# Side-chain swaps at a nanobody interface with a bacterial cupin

The target was a bacterial Cupin 2 conserved barrel domain-containing protein. The site was a patch of strands and adjoining loops that offered both hydrophobic side chains and exposed backbone to the binder, a 119-residue nanobody.

Target sequence: MTAQTLTDSPQRAEQKRADLSGTPNMEVIASIVELKPGQSSNLHVHHGVEAFHVLQGAMVQAPGKDAAMMPTGLTGLNLRDVQHGSFKVVGDVPLKLFTVHVVDKNAPLYDFVK

Starting nanobody: QVQLQESGGGLVQAGGSLRLSCAASGSISSFLALGWYRQAPGKEREFVAAIERNGRIVYRDSVKGRFTISRDNAKNTVYLQMNSLKPEDTAVYYCAAYGDVRFRLYVYWGQGTQVTVSS

Predicted starting complex, target first:
């Protein structure tokens, strides 16, 4: 078991969780994520898919890139085992997301890339 | 493909004003946000201001109170009113439009307009 896998960011507040009917070992997790200015998301994968919707846009900066806006209303998908989420929130306002993960049970929700 | 064209740049003395315009080749009402960035020689491109489709406006701290972003959806144009200009505002100013195509964010950029603020 790799439960120390994992420490979610303290910025994620789980809202709902349920087993996914029709699958042997998957679950659905709905969350609100808030990253304040100066906070970072580290590069990771999920053992399943994540859908996200930007509730409040903010400026973000990925390593080696110019800072750019992640705008309110943006919807995205992060597919199983595709690396994503390496950025820092910059500027004055927090980034707020609604996320839905459809992932394998008993695996860490976040599997960070070293 | 949306094309963006900035205009209104020029040379102005410190304390003066300029109004930048960014005309889009198509409708701007569907973009998630419209914004202005600037880049001075030898520096990274930096955010200046954005207006989101819902009307929310975000400014870089150093321009708050001096710059005003606005848009006219009927004219497919976004504006940046720049007052109380300072030499440190000297840069090429770029218009940006944020499109959401499927699950990808696309940022469309203009070609830039030079703003030079003399002391």
């Amino acid at each position: 078991m790799t439960a120390q896998t994992l420490t979610d960011s303290p910025q994620r507040a789980e809202q709902k969780r349920a087993d996914l009917s029709g699958t042997p070992n998957m679950e659905v997790i709905a969350s609100i994520v808030e990253l304040k200015p100066g906070q970072s998301s580290n590069l990771h994968v999920h053992h399943g898919v994540e859908a996200f919707h930007v509730l409040q846009g903010a400026m973000v900066q990925a390593p080696g890139k110019d800072a750019a806006m992640m705008p309110t209303g943006l919807t995205g998908l992060n597919l199983r085992d595709v690396q994503h989420g390496s950025f820092k929130v910059v500027g004055d306002v927090p980034l707020k997301l609604f996320t839905v993960h459809v992932v394998d049970k008993n695996a860490p929700l976040y599997d960070f890339v070293k | 493909q949306v094309q963006l064209q900035e205009s209104g740049g020029g040379l102005v003395q410190a304390g003066g004003s300029l109004r930048l315009s960014c005309a889009a080749s198509g409708s701007i009402s569907s973009f998630l946000a419209l914004g202005w960035y600037r880049q001075a020689p030898g520096k990274e491109r930096e955010f200046v201001a954005a207006i989101e489709r819902n009307g929310r406006i975000v400014y870089r701290d150093s321009v708050k109170g001096r710059f005003t972003i606005s848009r006219d959806n009927a004219k497919n144009t976004v504006y940046l009113q720049m007052n109380s200009l300072k030499p440190e505002d000297t840069a090429v100013y770029y218009c940006a439009a944020y499109g959401d195509v499927r699950f990808r964010l696309y940022v469309y950029w203009g070609q830039g307009t030079q703003v030079t603020v003399s002391s």

All structures and changes in binding described here were computed, and none was measured. Residues are numbered sequentially along each chain, without an antibody numbering scheme. Every swap was made on the binder, starting from the incumbent, the best design at that point.

## Contacts across the three CDRs

Step 1 made R56Y in CDR2, where the arginine had rested against target Q56 and hydrogen-bonded to the backbone of target G57. Predicted affinity decreased relative to the incumbent. The tyrosine lay against target V93 instead, and binder Y37 lost its hydrogen bond to the target M69 backbone. The new hydrophobic contact apparently did not repay the lost polar ones.

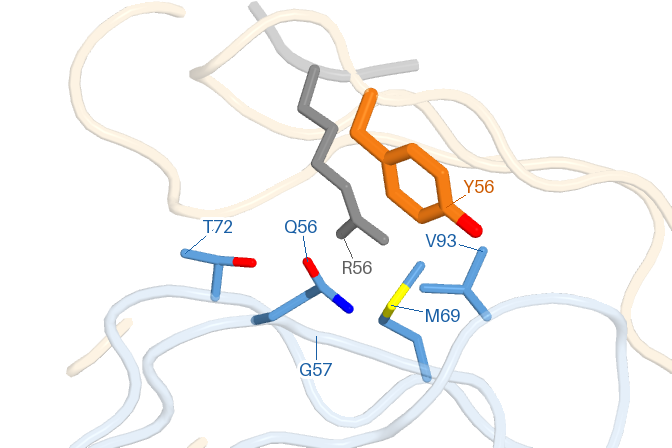
R56Y near target Q56, G57 and V93, with the old side chain gray, the new one orange and target residues blue. Throughout, dashed lines are the polar contacts of just the one model drawn; the text follows the consensus of the predictions, so the two can differ.

Step 2 combined R56K+D100I, replacing the same arginine and a CDR3 aspartate that grazed target G73, L74 and T75. The pair was predicted to be a large loss for binding. The binder could not be placed reliably, so contacts offered no explanation, and neither swap could be blamed alone.

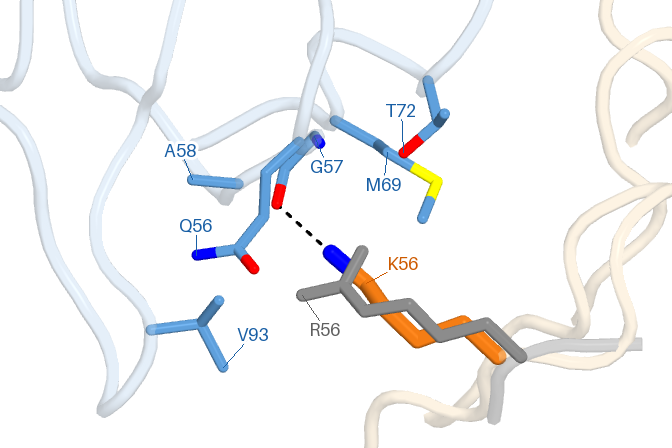
R56K, with target Q56, G57 and T72 among the residues shown.

Step 3 introduced L32E+D100T, changing that aspartate again along with a CDR1 leucine seated on target P71, G73 and L74. The variant's expected affinity sank far below the incumbent's. No dependable arrangement emerged. A carboxylate would plausibly be costly to bury on this nonpolar patch, although its effect was not isolated.

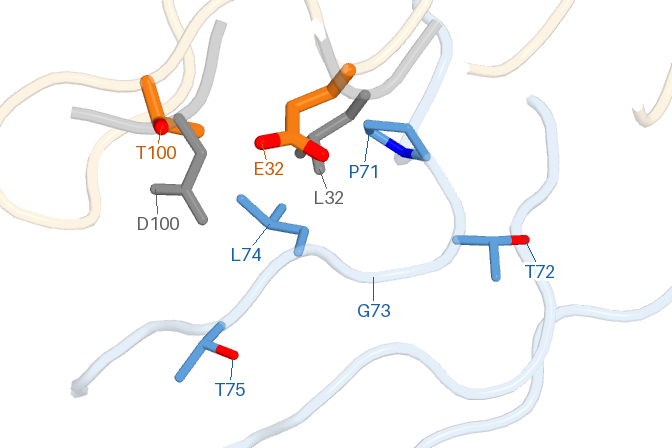
L32E+D100T beside the target stretch from P71 to T75.

Step 4 tested V58F+R104G. Binder V58 in CDR2 had only brushed target M69, and R104 in CDR3 had no persistent partner. The computed verdict was a gain, and the variant became the incumbent. The phenylalanine settled against target A58, M59, M69 and V93, while the glycine skimmed target L74 and T75. Among other shifts, the binder F47 backbone gained a hydrogen bond to target D66, and binder Y37 lost its bond to target M69. Better filling of a hydrophobic patch by the larger ring was a likely reason, but removing the arginine may also have helped.

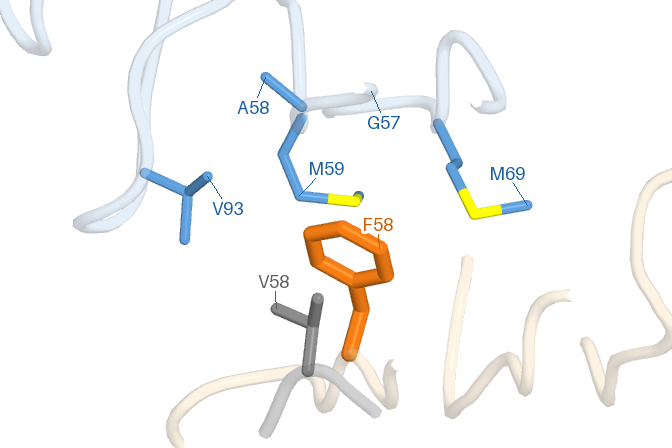
V58F with target A58, M59, M69 and V93.

## CDR3 along the target strands

Step 5 made L105H, replacing a leucine that lay against target P71 and L74. This yielded a binder predicted to grip much less firmly than the incumbent. The histidine kept only target L74, and binder D100 lost the packing it had by then against that residue. A polar ring probably matched this surface less well than an aliphatic side chain.

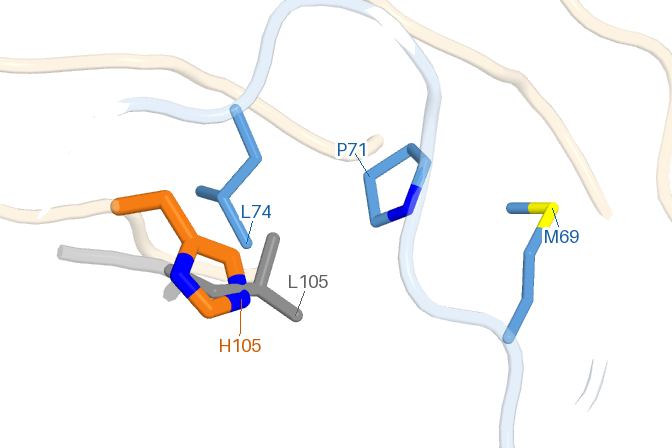
L105H with target M69, P71 and L74.

Step 6 replaced the same leucine with tryptophan. For L105W, the modelled verdict was strongly unfavorable. The indole left target P71 and L74 for V60, M69 and M70, and binder D100 lost both its packing on target L74 and its hydrogen bond to the target T75 backbone. Together with the histidine result, this suggested that size and shape mattered here as well as hydrophobicity.

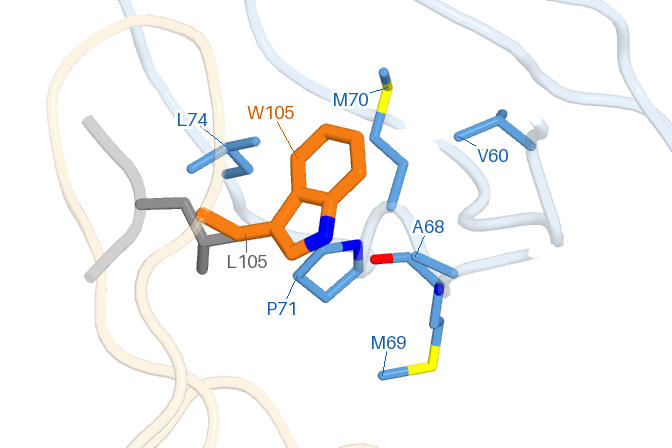
L105W with target V60, M69, M70, P71 and L74.

Step 7 paired L32Q+G104I, altering the leucine on target P71, G73 and L74 and the glycine lightly touching target L74 and T75. Predicted affinity decreased sharply, and the complex had no trustworthy geometry. Both polar replacements of binder L32 had now fared badly, consistent with a need for nonpolar packing, but each came with a second swap. Here, isoleucine might also have strained the loop.

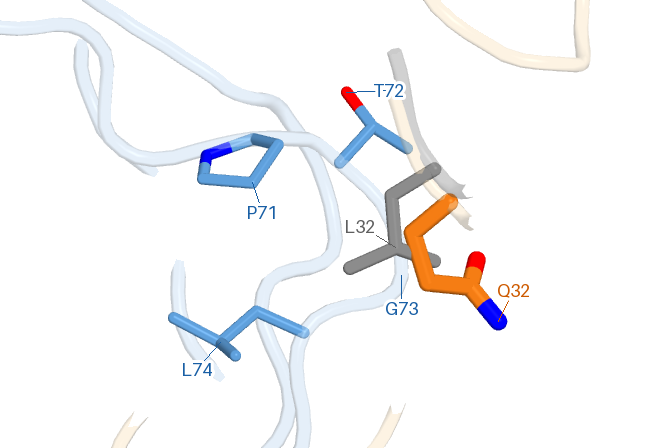
L32Q beside target P71, T72, G73 and L74.

Step 8 made D100N. In the incumbent, the aspartate contacted target L74 and hydrogen-bonded to the target T75 backbone. The swap was a predicted gain for binding and was carried forward. Asparagine preserved those interactions and added packing against target T75, while binder F103 gained a main-chain hydrogen bond with the target L77 backbone and contact with target L79. A neutral amide of similar size was probably cheaper to bury, letting CDR3 sit more closely along the strand.

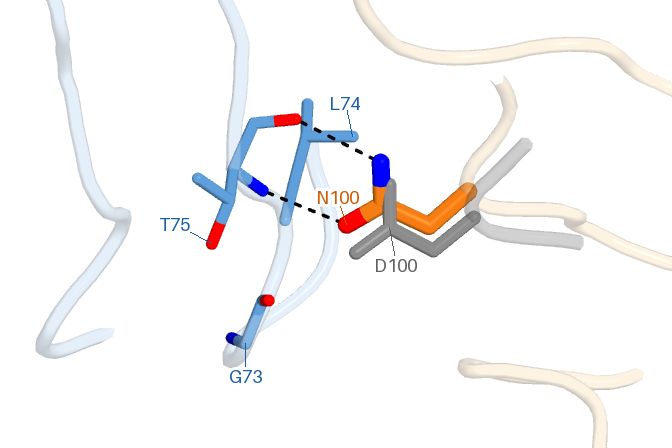
D100N with target G73, L74 and T75.

Step 9 introduced R102G+V107I at CDR3 positions with no lasting target contact. Expected affinity rose above the incumbent's, and both swaps were kept. Neither new residue engaged the target, so contacts did not explain the gain. An effect on loop conformation was possible.

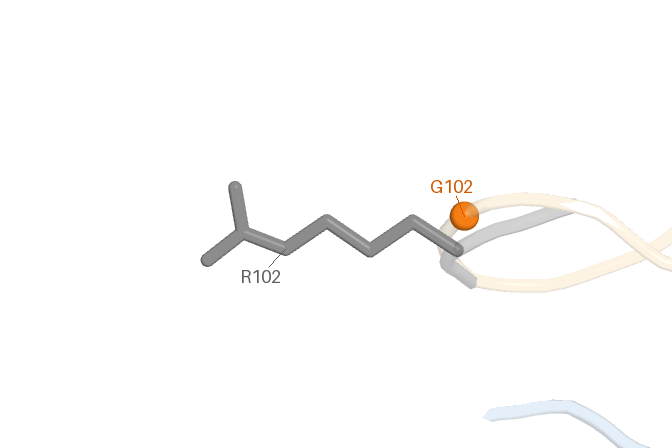
R102G, with no target residue near enough to be drawn.

Step 10 tested V101R+F103L. The valine had no stable partner, whereas the phenylalanine lay against target L77 and L79 and paired its backbone with that of L77. The computed verdict was neutral, and the incumbent stayed. Leucine reproduced these contacts and arginine remained unengaged, suggesting that binder position 103 did not require an aromatic ring.

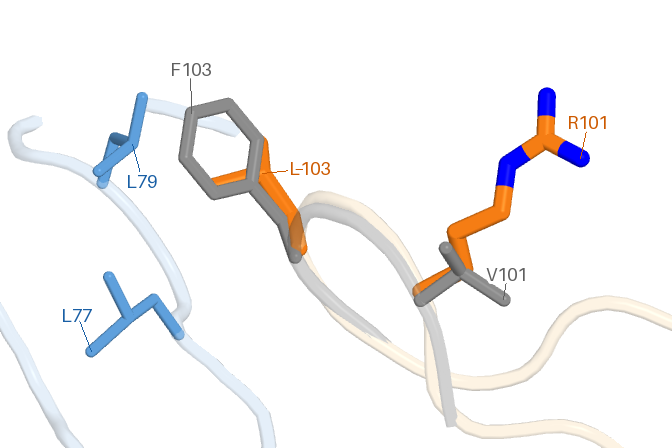
V101R+F103L with target L77 and L79.

Step 11 made Y98I, removing a tyrosine that spanned target M69 and P71. The resulting binder was predicted to hold the target much less firmly. Isoleucine scarcely reached either residue, and the binder F47 backbone lost its hydrogen bond to target D66. Added packing by binder F47, E52 and F58 apparently could not replace the reach and broad face of the ring.

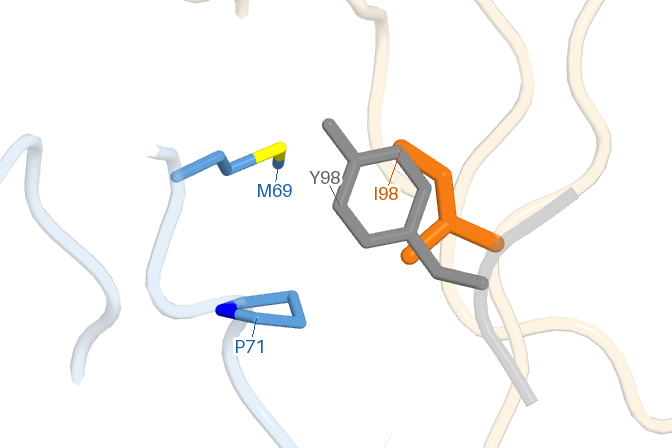
Y98I with target M69 and P71.

## The periphery of the binding loops

Step 12 combined S30R+I57T, in CDR1 and CDR2 respectively, where neither original residue consistently met the target. The modelled verdict was neutral, and the pair was not retained. The replacements also stayed clear of the target, which probably explained the lack of effect.

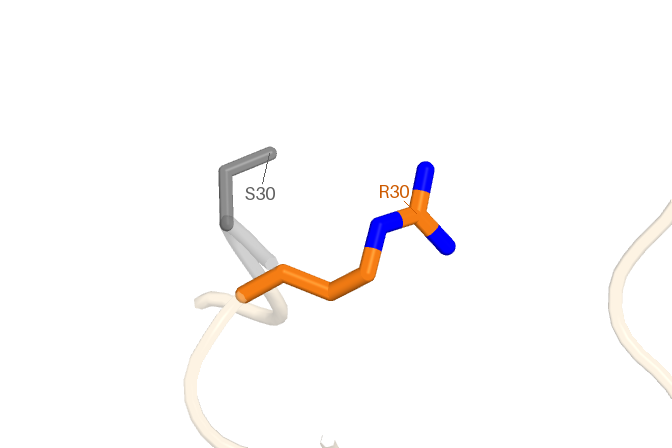
S30R, with no target residue within drawing range.

Step 13 paired S30R+V101R, again at positions without regular target partners. Predicted affinity roughly matched that of the incumbent, which remained in place. Binder F47 picked up contact with target M69, but neither arginine engaged the target, so the added charge seemed to have little to act on.

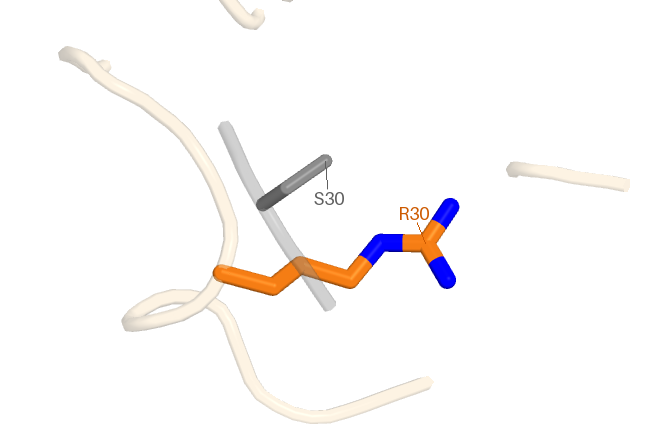
S30R in close-up, with no target residue close enough to appear.

Step 14 made G99A at a CDR3 glycine that had no sustained target contact. It was a predicted non-event for binding and was not adopted. Alanine likewise found no partner, although binder F47 again met target M69. The loop appeared to have room for a methyl group.

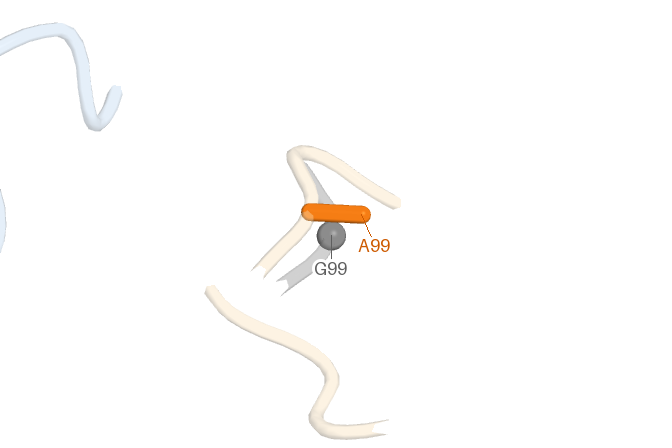
G99A, with the target too distant to be drawn.

## CDR2 and CDR3 around target P71 and T72

Step 15 made E52S in CDR2. The glutamate had pressed against target T72 and hydrogen-bonded to both its side chain and its backbone. Expected affinity fell far below the incumbent's, and no reliable binding mode was found. Serine was probably too short to maintain this polar anchor.

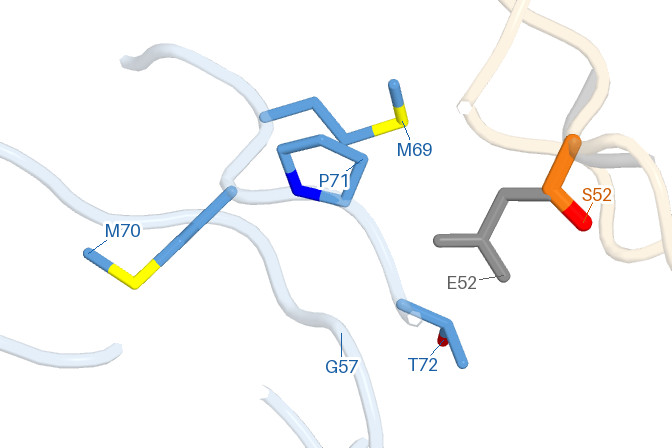
E52S, overlaid on the earlier design's pose, with target M69, P71 and T72.

Step 16 tested Y98M+L105I. The tyrosine had covered target M69 and P71, and the leucine target P71 and L74. The computed verdict was a large loss. Isoleucine kept the leucine's partners, but methionine held only target M69, which binder A33 and E52 now also contacted. As with Y98I, losing the ring against target P71 was a plausible cause, though L105I could have contributed.

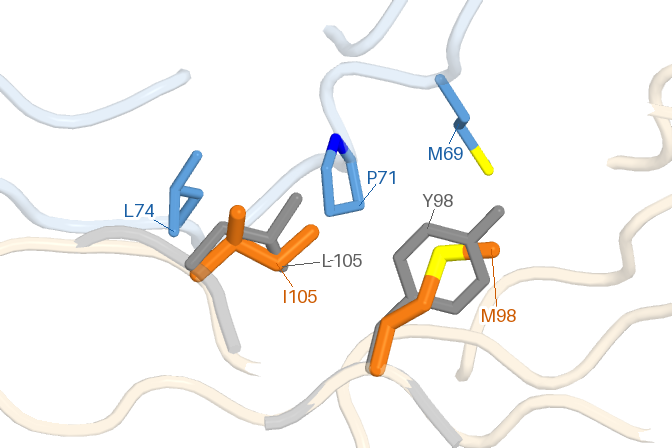
Y98M+L105I with target M69, P71 and L74.

Step 17 introduced N54Q+N100H. Binder N54 had grazed target T72, while N100 contacted target L74 and T75 and bonded to the T75 backbone. This yielded a binder predicted to grip less firmly than the incumbent. Glutamine made fuller contact with target T72 and histidine retained the interactions of N100, so the contacts did not account for the loss.

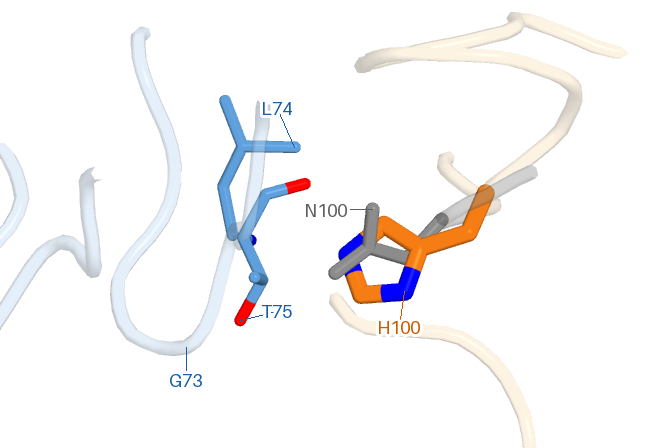
N100H with target G73, L74 and T75.

## The assembled interface

The best design overall was the incumbent from step 9, carrying V58F+D100N+R102G+R104G+V107I. It was predicted to bind far better than the starting nanobody, and its interface was modelled with confidence.

Final nanobody: QVQLQESGGGLVQAGGSLRLSCAASGSISSFLALGWYRQAPGKEREFVAAIERNGRIFYRDSVKGRFTISRDNAKNTVYLQMNSLKPEDTAVYYCAAYGNVGFGLYIYWGQGTQVTVSS

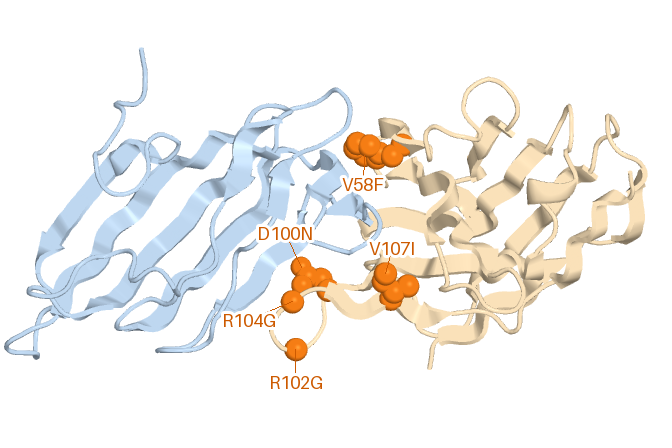
The final complex, with the target pale blue, the binder pale orange and side chains that differ from the start as orange spheres.

The predictions favored close hydrophobic coverage of target M69, P71 and L74, with tyrosine at binder position 98 and leucines at 32 and 105. Phenylalanine at binder position 58, introduced together with R104G, extended that coverage to target A58, M59 and V93. Either phenylalanine or leucine at binder position 103 served against target L77 and L79.

Around this core, they favored polar side chains able to reach the target backbone: binder E52 to target T72, binder R56 to target G57, and a neutral binder N100 to target T75. They disfavored shortening binder E52, removing the ring of Y98, exchanging R56 for tyrosine, or placing histidine or tryptophan at 105. Polar residues at binder position 32 were also disfavored, though only in paired swaps, and extra arginines at the periphery brought no predicted benefit.